# Minibinder mutations against a Pasteurellaceae G domain-containing protein

Target: MKKVIIGFYGAANNGKTNSLNELINFFDHSKNPNNFSNKDKLECFDYNGIKLGITTDGDYKETISQNIQTLIKKKCDIIVTACRTKGETHDAINSYKKDYDIHYITCPYLYGVEGSQPNEEKLKKLYFSSAVFVKSYIDQLLK

Starting binder: QDEEDDEEEEEELKQLEKQLEQLLEEVKNNPSAYPKAMSIAFEAMKTILKKYPKLSRKEKARVLQKIMMILYEIYEIKEQQ

In silico complex, binder last:
């Protein structure tokens, strides 16, 4: 398996950042109790013999390009980045097709689609389940 | 007009749900089945996104959220081991 970039896509406020923050927290079991911020992050982890990079800021082409370059310089083999459903953020990710296999995964929670906003307990479970799903996708790539 | 296609898609979704429920029972009885259960859930999500182009955005969200809650339940069973 060669190097991969996974675009985790969805509309603004569709839970992309919260889901990818759960993914970061899943890998980062160190004692960082104040690392629960909902702010955008860029992290790199050693996982099963590869370097895994995760970046949560996906609304703008320029930010995505800068963060991908940072993770490439850190020698990440798999990069997970938030992005929008279509448009310039996909163009930024697709520009790496020569050296990376490009995969897209939808953020499975579509905020507000079912009418009433889900309560905080259900949202936390959905964000966590999204993270578990993306981790399973990564694990499949490593087999 | 495309209600016949919608019935076929609904039946496939019901079969996927049954498959995931059977995986829940399998994981309860055999924790080593967890990787297989997650793989099948992943393929179910891919199937929904690719095979059902006529499903509305609302219906896709309903089904995806249901699958994600089933995945949460599978994960929770594993964590209680």
């Amino acid at each position: 398996m060669k190097k991969v970039i996974i675009g985790f896509y969805g509309a603004a406020n569709n839970g992309k950042t919260n889901s990818l923050n759960e993914l970061i927290n899943f890998f980062d079991h160190s004692k960082n109790p104040n690392n629960f911020s909902n702010k955008d992050k860029l992290e790199c982890f050693d996982y099963n013999g590869i370097k895994l990079g995760i970046t949560t800021d996906g609304d703008y082409k320029e930010t995505i390009s800068q963060n991908i370059q940072t993770l490439i310089k850190k020698k990440c083999d798999i990069i997970v980045t938030a992005c929008r459903t279509k448009g310039e953020t996909h163009d930024a990710i697709n520009s790496y097709k020569k050296d990376y296999d490009i995969h897209y995964i939808t953020c499975p929670y579509l905020y507000g689609v079912e009418g009433s906003q889900p309560n905080e307990e259900k949202l936390k479970k959905l964000y966590f389940s999204s993270a578990v799903f993306v981790k399973s996708y990564i694990d499949q790539l490593l087999k | 007009q495309d209600e016949e296609d919608d019935e076929e898609e609904e039946e496939e979704l019901k079969q996927l749900e049954k498959q995931l429920e059977q995986l829940l029972e399998e994981v309860k009885n055999n924790p080593s089945a967890y990787p297989k259960a997650m793989s099948i859930a992943f393929e179910a999500m891919k199937t929904i996104l690719k095979k059902y182009p006529k499903l509305s955005r609302k219906e896709k969200a309903r089904v995806l959220q249901k699958i994600m809650m089933i995945l949460y339940e599978i994960y929770e069973i594993k964590e209680q081991q």

The target was a G domain-containing protein from Pasteurellaceae, and the binder was a helical protein of 81 residues. The site centred on the target's strand I105–C107, loop P108–Y111 and helical residues from K122 to Q140, with F26 nearby.

All structures and effects on binding came from computation, and none was measured. Each design was compared with the reference, the best design up to that point. The first reference was the starting binder, which had no reliably modelled position on the target.

## Design 1: M38S + L49A + R62N + L64I

Predicted binding under these mutations was impaired. They shrank two hydrophobic side chains on binder helix 2, and removed a charge and reshaped a leucine on helix 3. Neither version docked reliably, so contacts could not explain the loss.

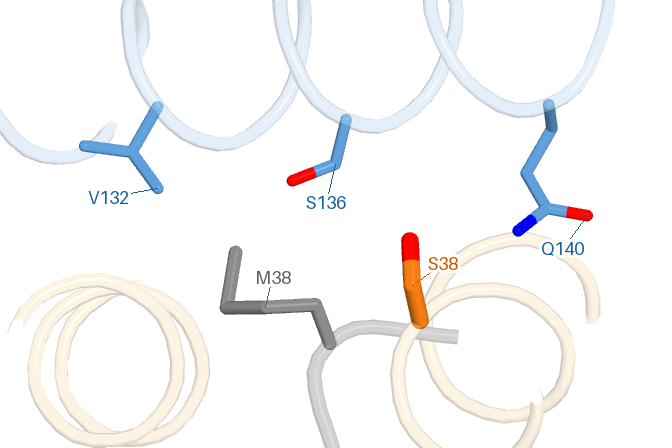
Binder mutation M38S with target V132, S136 and Q140, with the old side chain gray, the new one orange and target residues blue. Only one of the repeated predictions is pictured each time, with dashes for its possible hydrogen bonds; some don't hold up in repeat predictions, and the text doesn't count them.

## Design 2: A61V + M68Q + L71F + Y72D

With these helix 3 mutations, the complex was predicted to form less readily. Positions 61 and 71 gained bulk, while 68 and 72 traded greasy surface for polar groups. The binder's placement remained uncertain, and the set was dropped.

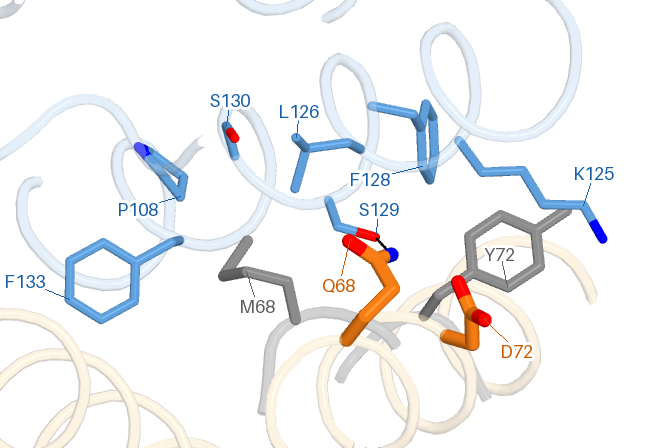
M68Q and Y72D with target P108, K125, L126, F128, S129, S130 and F133.

## Design 3: L71K + Y72F

When this pair was introduced into the reference, predicted binding was weakened. Helix 3 gained a positive charge and lost a hydroxyl, but no dependable interface emerged to show which mattered.

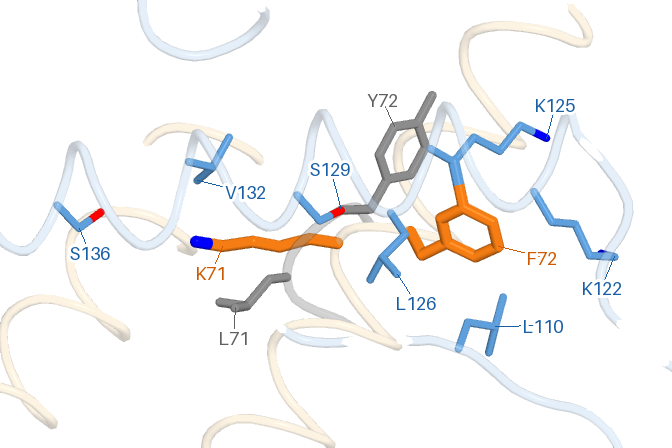
Y72F and L71K with target residues including K125, L126, S129 and V132.

## Design 4: Y34F + S39Y + Q65N + Y72P

Against the reference, this variant lost on predicted affinity. The mutations altered aromatics on helix 2, and shortened an amide and introduced proline on helix 3. Proline tends to disrupt helices, although without a trustworthy complex its role was conjecture.

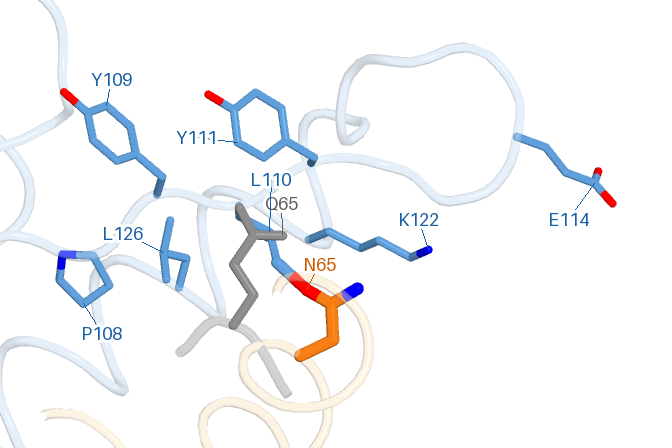
Q65N with target P108–Y111, E114, K122 and L126.

## Design 5: M38Q + E43Q

For this variant, binding was expected to be weaker than the reference's. Glutamine replaced a hydrophobic residue and an acid on helix 2. The docking was again too uncertain to supply a reason.

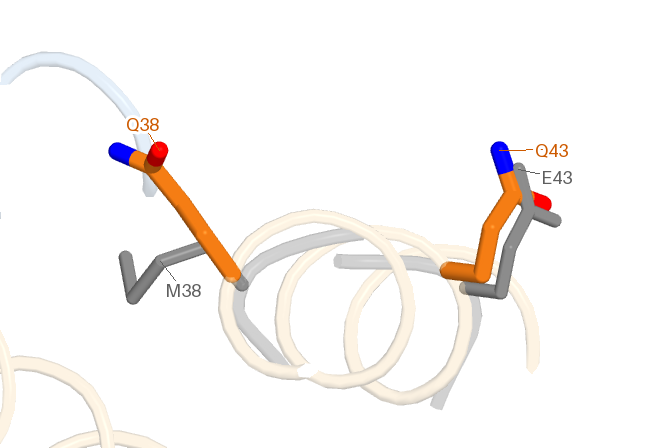
M38Q and E43Q, with the old binder laid onto the new pose and no target residue close enough to draw.

## Design 6: Q65I

Modelled binding under Q65I was impaired. Swapping an amide for a branched hydrocarbon on helix 3 did not, by itself, give the binder a defined place on the target.

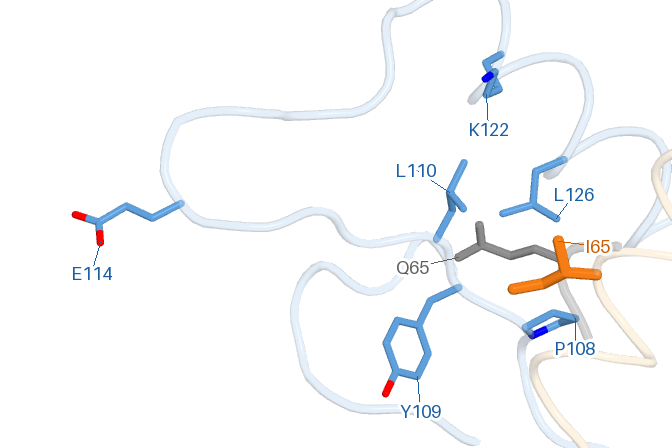
Q65I with target P108, Y109, L110, E114, K122 and L126.

## Design 7: K58A + R62Q

With this pair, the complex was predicted to form less readily. Helix 3 lost two positive charges, but neither could be tied to a target partner.

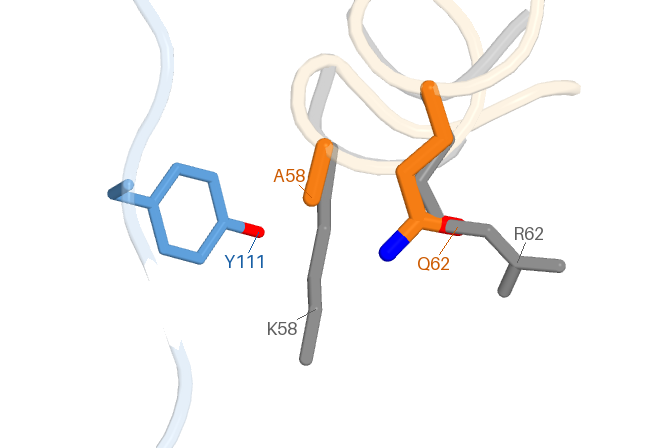
K58A and R62Q near target Y111, with the old binder laid onto the new pose.

## Design 8: F42L + M45F + K58R + L71M

Introducing these mutations weakened predicted binding. They shifted an aromatic ring one turn along helix 2 and made conservative swaps on helix 3, leaving the binding mode unresolved.

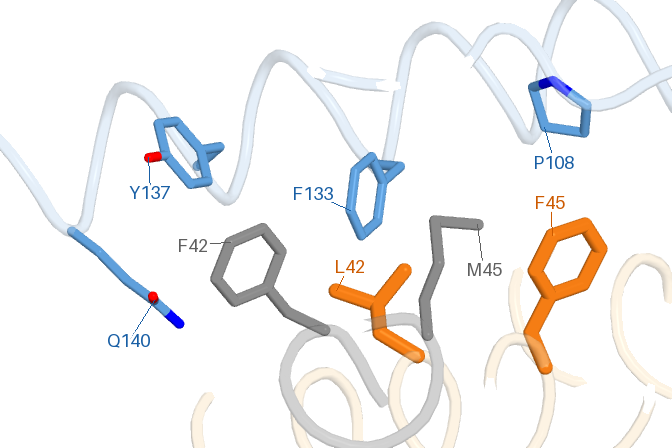
F42L and M45F with target P108, F133, Y137 and Q140.

## Design 9: Y34F + M69E

This variant lost to the reference on computed affinity. Helix 2 shed a hydroxyl, and an acid replaced a methionine on helix 3. There were no reliable contacts to interpret.

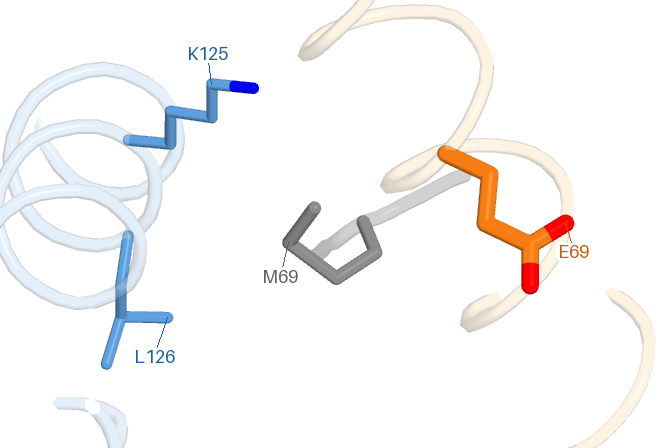
M69E with target K125 and L126.

## Design 10: M45A + A61S + L71A + Y72F

Binding was expected to be weaker than the reference's. The alanines stripped hydrophobic bulk from helices 2 and 3, while position 61 gained a hydroxyl and 72 lost one. No credible docking appeared, and the starting binder remained the reference.

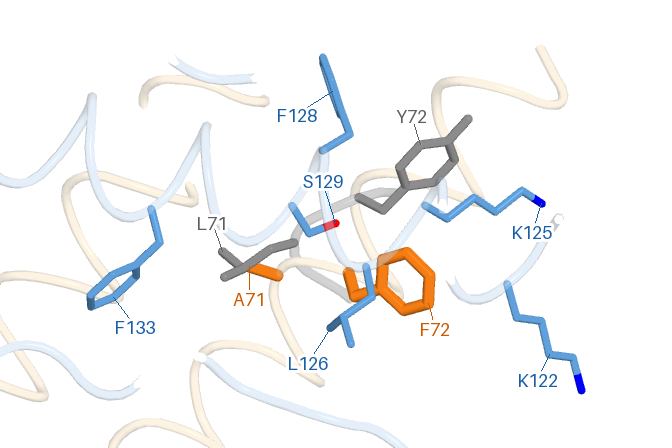
Y72F and L71A with target K122, K125, L126, F128, S129 and F133.

## Design 11: L13A + Y34F + M45H + A61D

Predicted binding under these mutations was improved, and the design became the reference. The binder now adopted a well-defined position. Its H45, on helix 2, lay against target I105, T106 and F133, while D61, on helix 3, met target P108 and Y109. Binder A13 (helix 1) and F34 (helix 2) made no lasting contact.

Histidine and aspartate plausibly suited a strand and loop that offered polar backbone groups beside hydrophobic side chains. The unsuccessful sets with F45, A45, V61 or S61 were consistent with that reading, but no mutation was isolated.

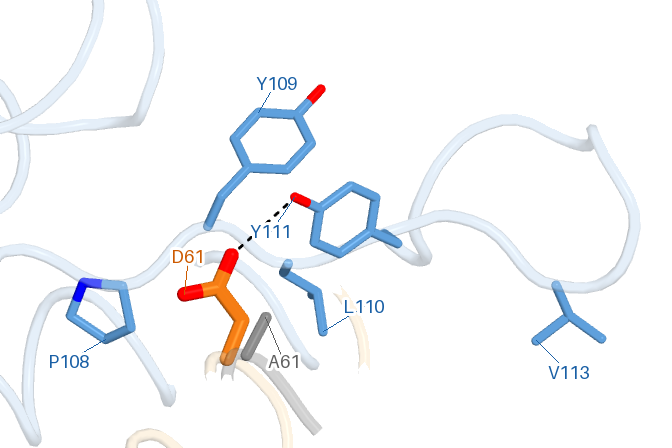
A61D with target P108–Y111 and V113.

## Design 12: L71V

With L71V, the complex was predicted to form more readily, and the mutation was kept. The smaller helix 3 side chain touched target F133, as leucine had. Elsewhere, binder L64 gained contact with target T106, and binder M38 lost target S136. Valine may have let the helices settle differently, though the contacts gave no clear cause.

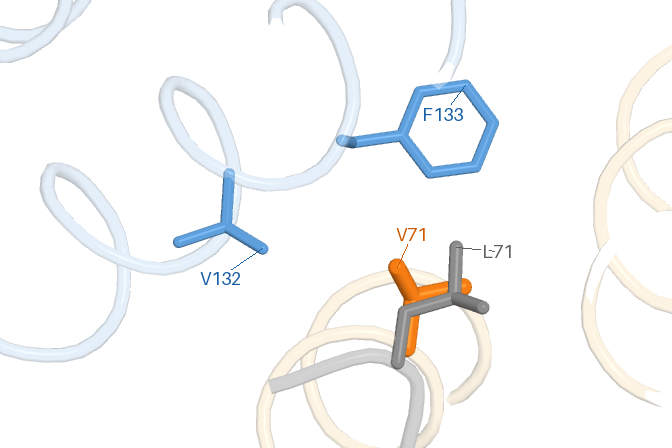
L71V with target V132 and F133.

## Design 13: F42K

When F42K was introduced, predicted binding was weakened, so phenylalanine stayed. On helix 2, its ring had spanned target F133, S136, Y137 and Q140, whereas lysine reached only Y137. A flexible, charged chain was probably a poor substitute for a flat ring on this partly aromatic patch.

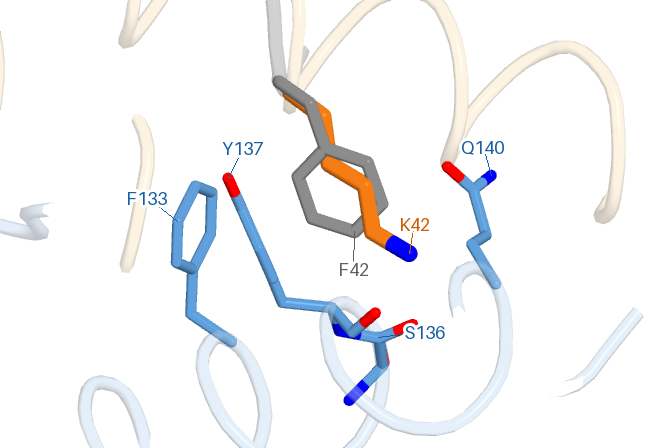
F42K with target F133, S136, Y137 and Q140.

## Design 14: M68L + K78Y

This variant won on predicted affinity and became the reference. On helix 3, L68 kept methionine's contacts with target P108, S129, S130 and F133, and added L126 and a backbone hydrogen bond to S129. Position 78, on the same helix, had no persistent contact before or after.

Binder M38 gained target F133 and S136, and the Y72 backbone bonded to target S129. Binder L64, Q65 and V71 lost target T106, P108 and F133, respectively. A better fit by branched leucine was a plausible explanation, but an indirect effect of Y78 could not be excluded.

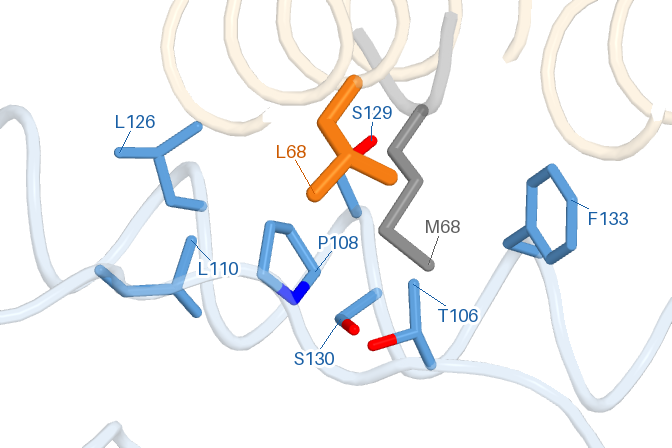
M68L with target residues including P108, L126, S129, S130 and F133.

## Design 15: S39D + D61E + Y72K + Y75H

Binding was expected to be far weaker than the reference's, and the set was discarded. The binder no longer docked reliably. In the reference, S39 on helix 2 had hydrogen-bonded to target Q140, and D61 on helix 3 had rested on target P108 and Y109, bonding to the Y109 backbone. Further along helix 3, Y72 had covered target K125 and F128, with a backbone bond to S129, and Y75 had covered target F26, F128 and V132.

The mutations thus disturbed both polar anchors and aromatic packing, and K72 may have been repelled by target K125. Their separate costs were unknown.

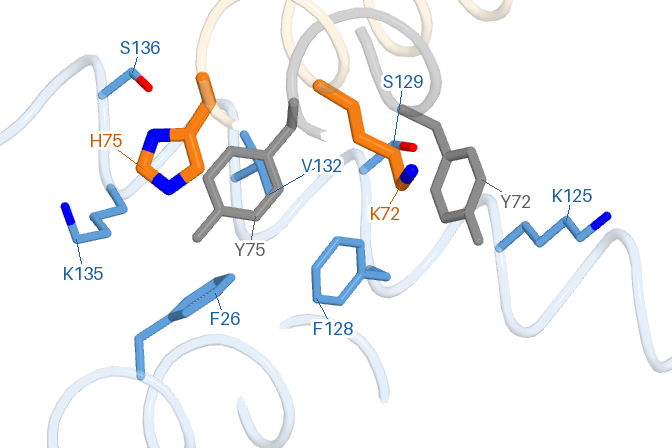
Y75H and Y72K with target residues including F26, K125, F128, S129 and V132.

## Design 16: E10R + K58R + Q65I + I67L

With these mutations, the complex was predicted to form more readily, and all were carried forward. On helix 3, R58 reached target Y111, where lysine had found no stable partner. Q65 had bonded to the target's Y109 backbone and touched L110 and V113; I65 instead nestled against P108, L110 and L126. Positions 10 (helix 1) and 67 (helix 3) had no regular contact in either form, and binder Y72 lost its bond to target S129.

Isoleucine's hydrophobic surroundings and arginine's ability to lie against a ring may have outweighed the lost hydrogen bonds. However, Q65I alone and the earlier set containing K58R had lowered predicted binding, so any benefit probably depended on an already docked binder or on the accompanying mutations.

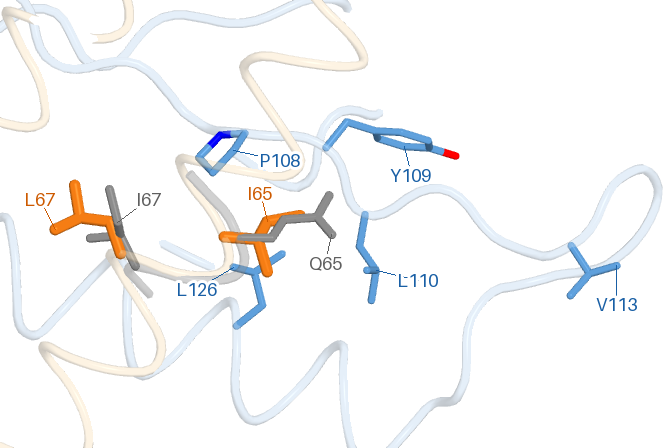
Q65I and I67L with target P108, Y109, L110, V113 and L126.

## Design 17: A41M

Introducing A41M improved predicted binding, and it joined the reference. Like alanine, the helix 2 methionine only grazed target F133, but binder L67 now packed against that ring. The gain may have been indirect, with the longer side chain adjusting the packing between binder helices.

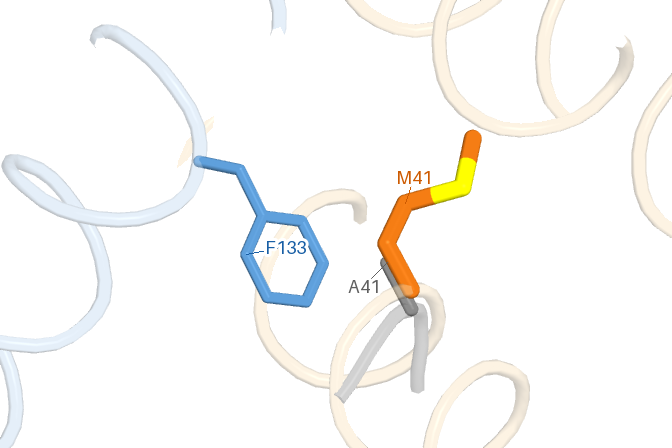
A41M with target F133.

## Design 18: R58H

The R58H variant roughly tied on predicted affinity, and arginine was retained. On helix 3, histidine gave up target Y111 but touched V113 and hydrogen-bonded to its backbone. Binder I65 gained target V113 and binder V71 gained target S129, while binder L68 lost target F133. These exchanges apparently balanced out.

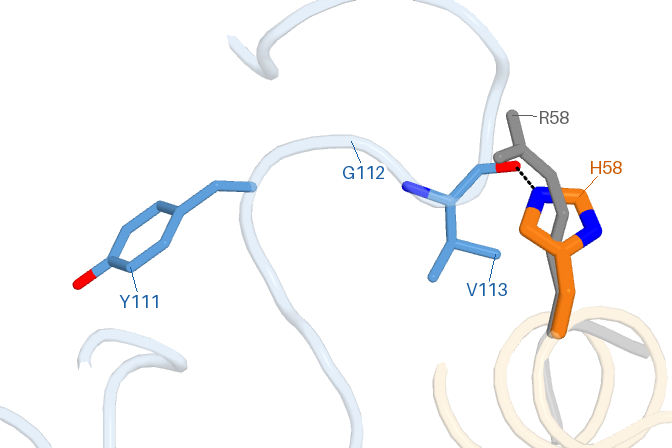
R58H with target Y111, G112 and V113.

## The resulting binder and what the target favored

Design 17 was best overall, with a confidently modelled interface and far better predicted binding than the start. It carried E10R + L13A + Y34F + A41M + M45H + K58R + A61D + Q65I + I67L + M68L + L71V + K78Y.

Final binder: QDEEDDEEEREEAKQLEKQLEQLLEEVKNNPSAFPKAMSIMFEAHKTILKKYPKLSRREKDRVLIKLLMIVYEIYEIYEQQ

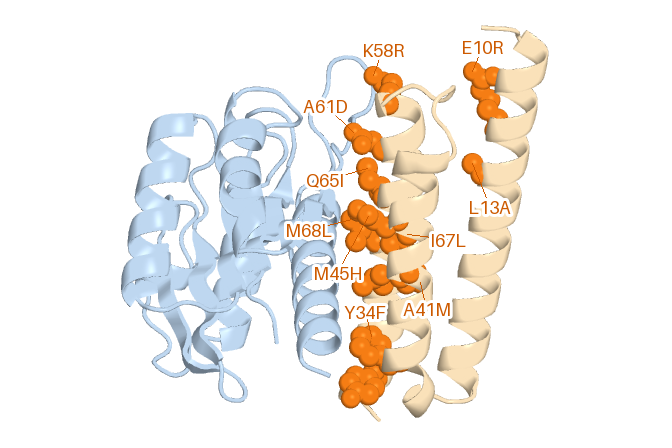
The whole final complex, with the target pale blue, the binder pale orange and side chains that differ from the start as orange spheres.

The predictions favored hydrophobic coverage of the target's helical face by binder helices 2 and 3. Binder M38, F42, L67 and L68 surrounded target F133, with the F42 ring extending to Y137. Aliphatic L64, I65 and L68 covered target P108, and I65, L68 and M69 met target L126. A compact V71 sat against target V132, while aromatic Y72 and Y75 shared target F128.

Along the target's strand and loop, the models favored polar partners. Binder H45 bonded to the backbone of target T106, R57 also bonded to T106, and D61 bonded to the Y109 backbone. Position 58 accepted arginine or histidine, and methionine was preferred to alanine at 41 despite little direct contact.

The predictions argued against lysine at 42 and, most strongly, against replacing S39, D61, Y72 and Y75 together. Losses seen before the binder had docked were a weaker guide, since Q65I was unfavorable there yet belonged to the best design.